Researcher: The site on this Ligilactobacillus minor capsid protein mixes hydrophobic side chains with charged and polar ones, across strands and loops. A binder has to cover the first kind without leaving the others buried and unpaired.

The target sequence is: MMPLVSRKLCKQSISLLKESAKKDRFGKSVTTTTGTEIKNVLVQEQTIYSGTNDNRQVTANAVAFLFDKISSPMPQLDRHSVGKKIEYHGQQWTITNLVTNYYPTNPNKVFSYEIEVL

The starting minibinder, 85 residues long, is: DDDDDDLDEELRAFMQLLFRRFLRVMQRTAGASPAEKRETFREFLRFLRRLFNAAAPRMSPRQRRAFRRLLRYLERRYRRFLAAA

Predicted complex (target, then binder):
Amino acid sequence: MMPLVSRKLCKQSISLLKESAKKDRFGKSVTTTTGTEIKNVLVQEQTIYSGTNDNRQVTANAVAFLFDKISSPMPQLDRHSVGKKIEYHGQQWTITNLVTNYYPTNPNKVFSYEIEVL
Amino acid sequence: DDDDDDLDEELRAFMQLLFRRFLRVMQRTAGASPAEKRETFREFLRFLRRLFNAAAPRMSPRQRRAFRRLLRYLERRYRRFLAAA
Repeated sequence: MMPLVSRKLCKQSISLLKESAKKDRFGKSVTTTTGTEIKNVLVQEQTIYSGTNDNRQVTANAVAFLFDKISSPMPQLDRHSVGKKIEYHGQQWTITNLVTNYYPTNPNKVFSYEIEVL
Repeated sequence: DDDDDDLDEELRAFMQLLFRRFLRVMQRTAGASPAEKRETFREFLRFLRRLFNAAAPRMSPRQRRAFRRLLRYLERRYRRFLAAA
């Protein structure tokens, strides 16, 4: 299998995070975070500004691209993944949108995910 | 030939991904200043060129021409988007 997208382009990694909240003996919430590392990912960081000069805000995010036959492991993602977090370069990002791209001739087979984060 | 059919399917999926992402980038930047729109467009073009360069060795001449036509189309659309803003 010789994918169109080269592994040489997809040299980054992310972790899909799962958070659990528990209380300690003082009743304080303690968050435990576990992650699943996904290798061979392409991350595009892009800053998008909106608003006026006086009220400018960054609304742009990063996008992590996962490609069939390249990214490993390939997770199963859906709309319930929005709101969960990823880790990239030691920082946590919240998933704000998920785009699933399918093969044109097989609408049940995922070609790629675009994981948009803020 | 069977490998060519698989690559054609992958190329179509990849071009659809790029076209859909182009639309989202334009939508995301609709409220930005002209200068910020230009910088976002430059970043997007660099991204597209990186993807083409990475994929091009695995493409036939026909497939490269199709991909280049898409890139030129997206560039023209974005220039019109900047001019209308």

Modeller: Every structure and outcome here is computed, and none comes from an assay.

Researcher: Would R21Q, in the binder's first helix, be a gain or a loss for binding?

Modeller: A large predicted loss. Arg21 lies against target Val63 and Phe65, and with glutamine there is no reliable binding pose. The shorter, neutral side chain may lack the reach or charge needed here.

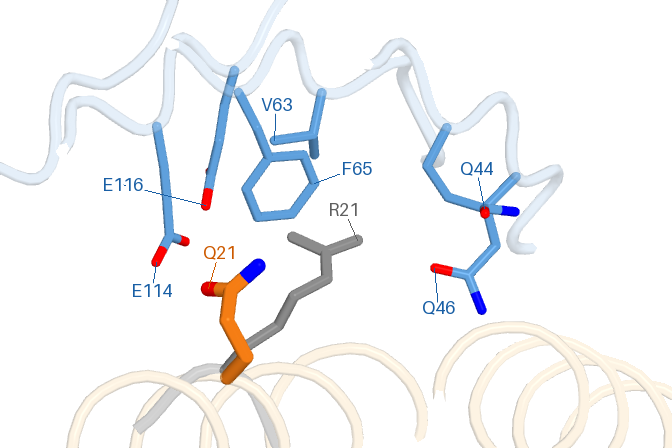
R21Q overlaid on the parent pose near target Val63, Phe65, Glu114 and Glu116, with the old side chain gray, the new one orange and target residues blue. Here and below, any dashes link polar atoms that lie close in one sampled model; the description keeps to bonds found in a majority of the models.

Researcher: Would I regret ordering E10Q with R58K?

Modeller: Not really; predicted binding is about the same. Gln10 loses a salt bridge to target Lys69 but keeps its hydrogen bond to the Leu4 backbone. In helix 2, Lys58 gives up target Met2 but still bonds to the Pro3 backbone. The lost contacts seem dispensable, and the parent sequence stays unchanged.

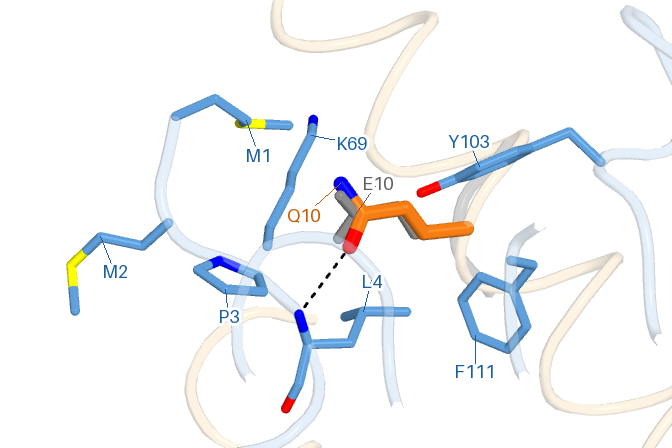
E10Q beside target Pro3, Leu4, Lys69 and Phe111.

Researcher: If we make R24Y and V25I, do we lose affinity?

Modeller: Yes, predicted affinity falls. Arg24 touches target Val99 and pairs with Glu114, whereas tyrosine hydrogen-bonds to Glu116. Binder position 25 only grazes target Gln46 either way, so the lost salt bridge is a plausible cause, though not an isolated one.

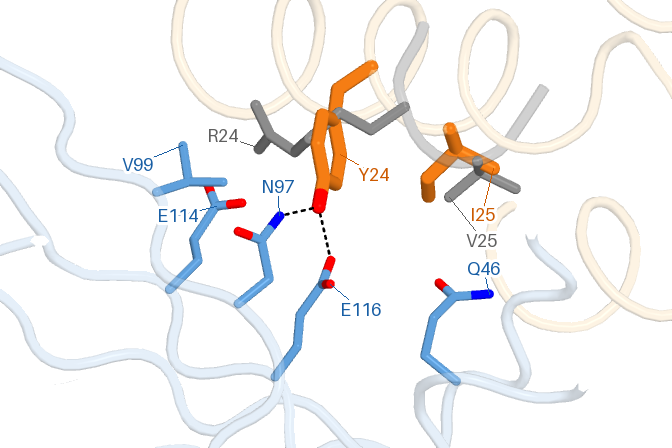
R24Y and V25I near target Gln46, Val99, Glu114 and Glu116.

Researcher: Is R24E deleterious?

Modeller: Yes, severely in the prediction, which finds no dependable pose. An acid replaces the partner of target Glu114 and probably repels it. Both replacements of Arg24 fit a preference for positive charge.

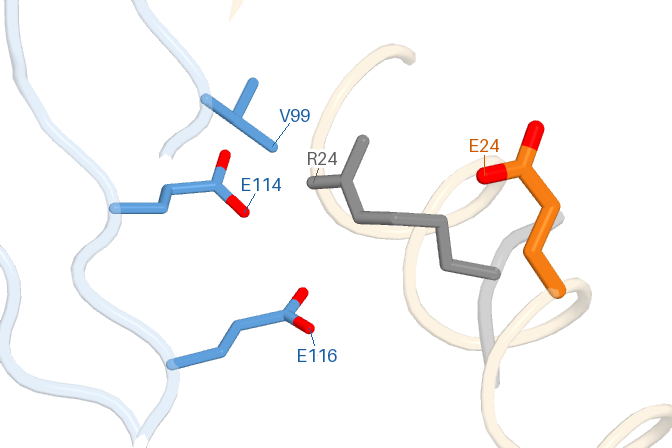
R24E overlaid on the parent pose by target Val99, Glu114 and Glu116.

Researcher: Would Q16V with L17Y be a gain or a loss?

Modeller: A large computed loss, with no convincing complex. In helix 1, Leu17 nestles against target Phe65, Asn101 and Phe111, while Gln16 hardly reaches Pro104. Tyrosine may be too bulky for leucine's space, although the valine could contribute.

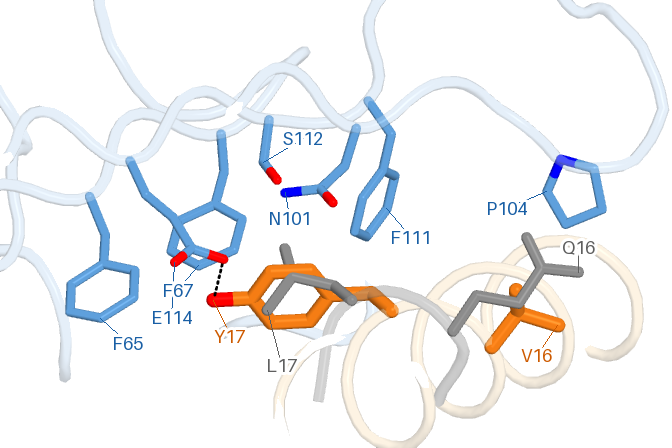
L17Y and Q16V near target Phe65, Asn101, Pro104 and Phe111.

Researcher: Is A54H something I'd regret ordering?

Modeller: No, it improves predicted binding. Ala54, in helix 2, touches only target Leu9. Histidine keeps that contact, reaches Lys8 and hydrogen-bonds to both the backbone and side chain of Ser6. Its polar ring appears to suit this target loop, offering bonds that a methyl group cannot. This design becomes the parent sequence.

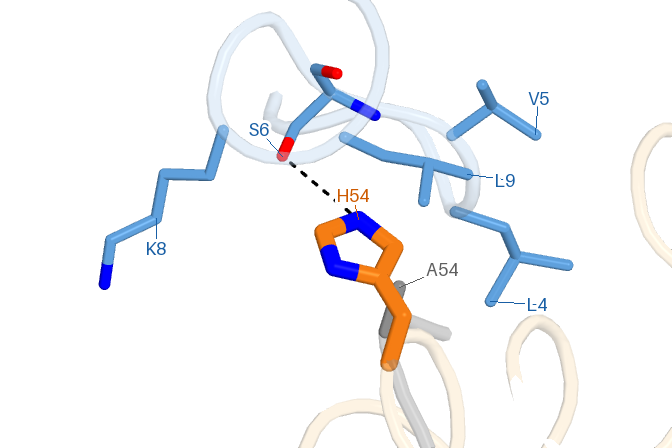
A54H beside target Ser6, Lys8 and Leu9.

Researcher: If we add A13I and F47Y, do we lose affinity?

Modeller: No, we are predicted to gain it. Ile13 keeps alanine's contact with target Pro104 but loses Phe111. Tyr47 stays against target Gln44 and Phe65 but loses Leu42. Elsewhere, binder Phe14, Glu43 and His54 gain packing, while some contacts near the binder's N-terminus disappear. The contacts don't clearly explain the gain or single out either mutation. Both join the parent sequence.

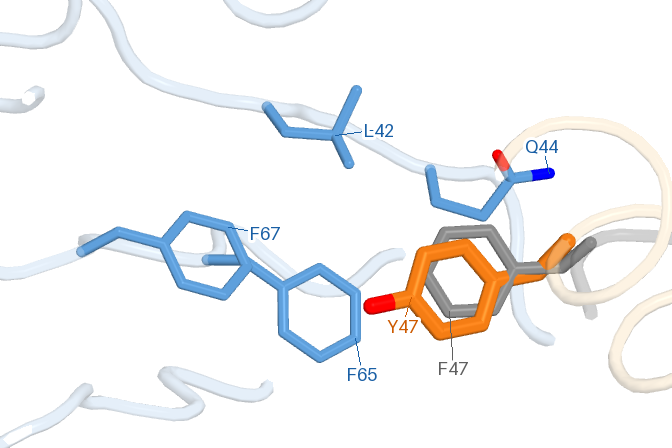
F47Y among target Leu42, Gln44, Phe65 and Phe67.

Researcher: Is D3E with E43L deleterious?

Modeller: Yes, strongly so in the model. Binder position 3 has no lasting contact either way. Glu43, in helix 2, hydrogen-bonds to the backbone and side chain of target Thr47; leucine keeps the packing but cannot make those bonds. They seem to outweigh any repulsion from nearby target Glu45.

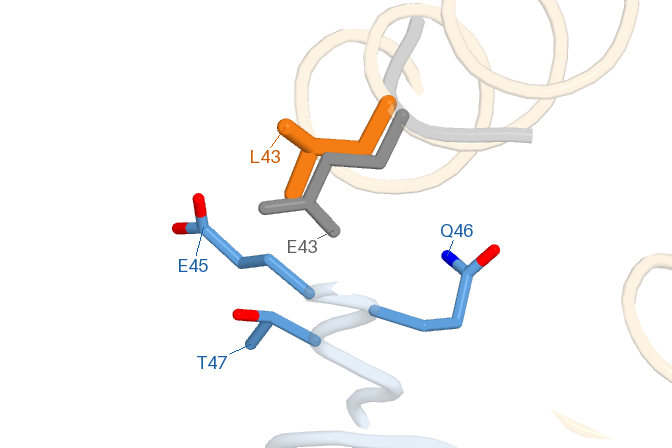
E43L against target Glu45, Gln46 and Thr47.

Researcher: Would R12A with L17A help or hurt?

Modeller: It is predicted to hurt greatly, leaving the pose uncertain. Arg12 has no stable target contact, so suspicion falls on Leu17, which meets target Asn101 and Phe111. Alanine may leave a gap where tyrosine may crowd.

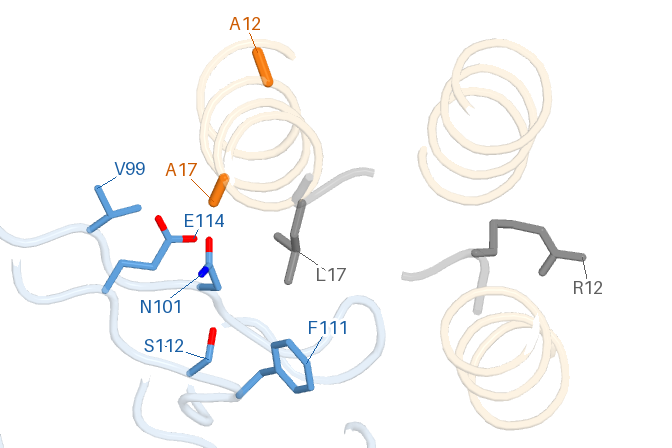
L17A and R12A with target Val99, Asn101 and Phe111.

Researcher: Would I regret ordering E9I with A32L?

Modeller: Probably; predicted binding gets much worse, with no trustworthy pose. Glu9 has no persistent contact in the current parent sequence, and Ala32, in a loop, only brushes target Tyr49, Gly51 and Arg56. Leucine might crowd them or distort the loop, but the contacts don't settle it.

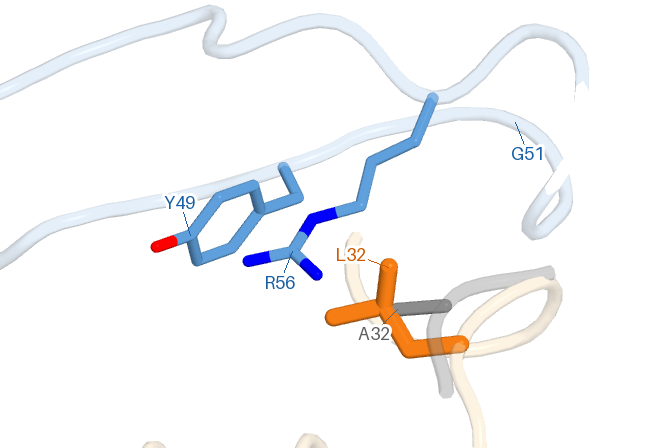
A32L near target Tyr49, Gly51 and Arg56.

Researcher: Do S33P and R50D cost us affinity?

Modeller: Yes, modelled affinity falls sharply, and no clear pose emerges. Arg50 hydrogen-bonds to target Gln44, which the short, acidic aspartate may not reach. Ser33 scarcely meets target Arg56, but proline could reshape the binder's loop. Either might be responsible.

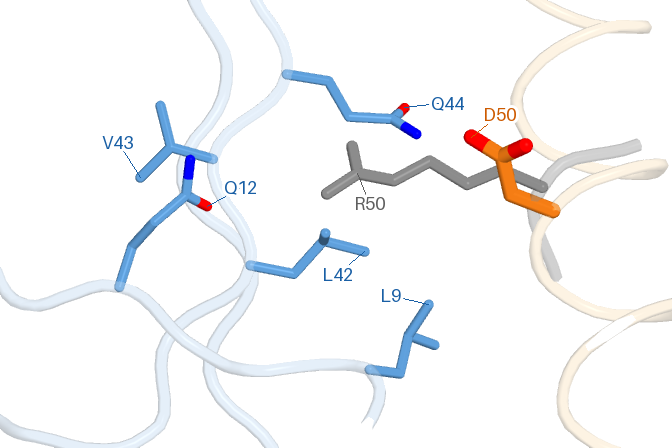
R50D near target Leu9, Gln12 and Gln44.

Researcher: Is D6E with E9I deleterious?

Modeller: No, it is predicted to be neutral, and neither mutation is kept. These early helix 1 positions hold no steady contact before or after. Since Ile9 is tolerated here, A32L becomes the likelier cause of the earlier loss.

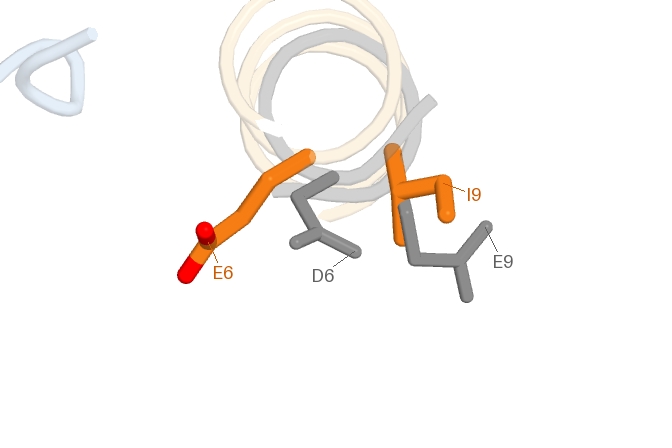
E9I and D6E, with no target residue close enough to draw.

Researcher: Would A55Q be a gain or a loss?

Modeller: A large predicted loss, without a reliable pose. Ala55, in helix 2, rests on target Leu4. That hydrophobic contact probably has little room for a longer, polar side chain.

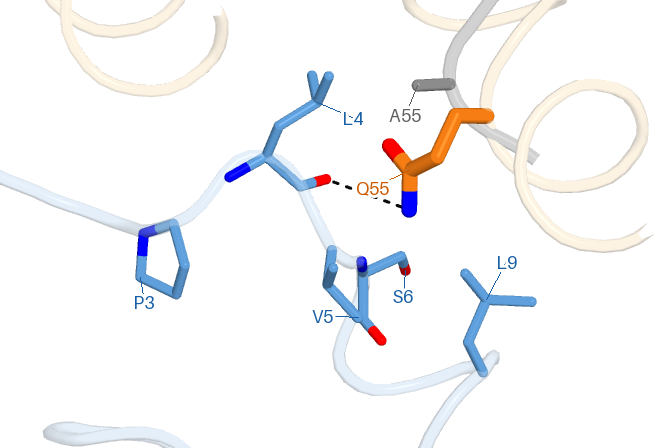
A55Q beside target Pro3, Leu4 and Val5.

Researcher: Is F44W with R46K an order I'd regret?

Modeller: Probably; computed binding is far worse. Binder position 44 skims target Gln46 with either ring, and Lys46 loses arginine's marginal touch on Glu45. Those contacts explain little. Packing changes elsewhere, including the loss of binder Phe67 from target Leu4, so tryptophan may be shifting the helices.

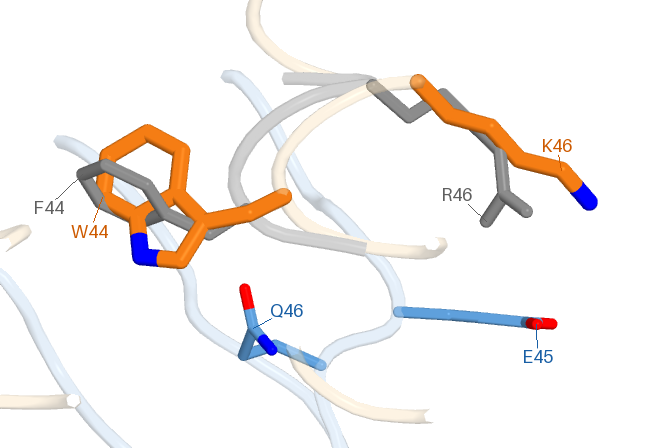
F44W and R46K near target Glu45 and Gln46.

Researcher: If we make Y47T and Q63F, do we lose affinity?

Modeller: Yes, expected affinity drops steeply, and the binder cannot be placed with confidence. Threonine probably cannot fill the ring's space against target Gln44 and Phe65. Gln63, in helix 3, has no regular target contact, though its mutation could act indirectly.

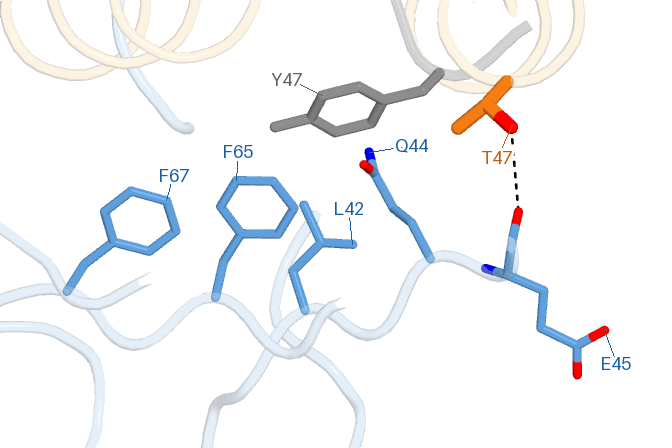
Y47T near target Leu42, Gln44 and Phe65.

Researcher: Is E43Q with Y47K deleterious?

Modeller: Yes, predicted binding is far weaker, with no settled pose. Lysine puts a flexible, charged chain where a ring meets target Phe65, and Gln43 may alter the hydrogen bonds to target Thr47. The two effects cannot be separated.

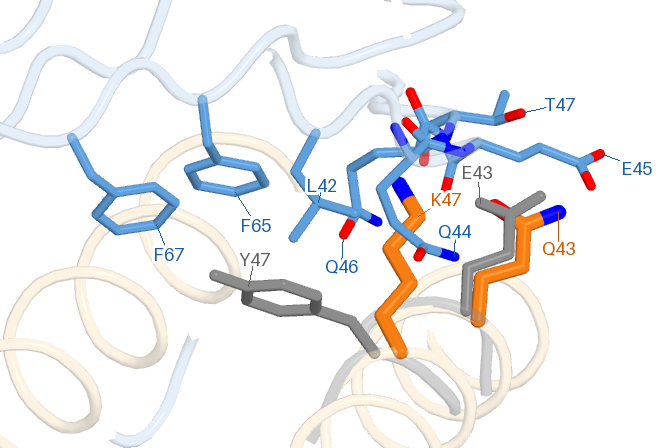
E43Q and Y47K overlaid on the parent pose near target Gln44, Glu45, Thr47 and Phe65.

Researcher: Which design is best overall?

Modeller: The one carrying A13I, F47Y and A54H, which has a confidently modelled interface and is predicted to bind far better than the start.

Its sequence is: DDDDDDLDEELRIFMQLLFRRFLRVMQRTAGASPAEKRETFREFLRYLRRLFNHAAPRMSPRQRRAFRRLLRYLERRYRRFLAAA

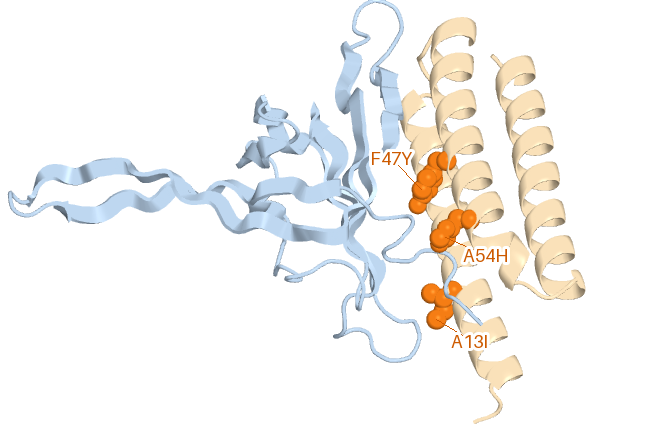
The final complex, with the target pale blue, the binder pale orange and the side chains from A13I, F47Y and A54H as orange spheres.

Researcher: What does this target want from a binder?

Modeller: In helix 1, the predictions favor hydrophobic packing followed by positive charge. Leu11, Ile13, Phe14 and Leu17 cover a surface that includes target Leu4, Pro104 and Phe111. Arg21, Arg24 and Arg28 lie on hydrophobic strand residues while pairing with target Glu114 and Glu116.

In helix 2, they favor Glu36 opposite target Arg56, and hydrogen bonds from Glu43 to target Thr47, Arg50 to Gln44, and His54 to Ser6. Binder position 47 appears to need an aromatic ring, and position 55 a small side chain.

They argue against removing the charge of Arg21 or Arg24, or putting a long polar residue at 55. Paired mutations also suggest, less firmly, that one should avoid resizing Leu17, making position 43 hydrophobic, or adding bulk at Ala32 and Phe44, even though those two hardly meet the target.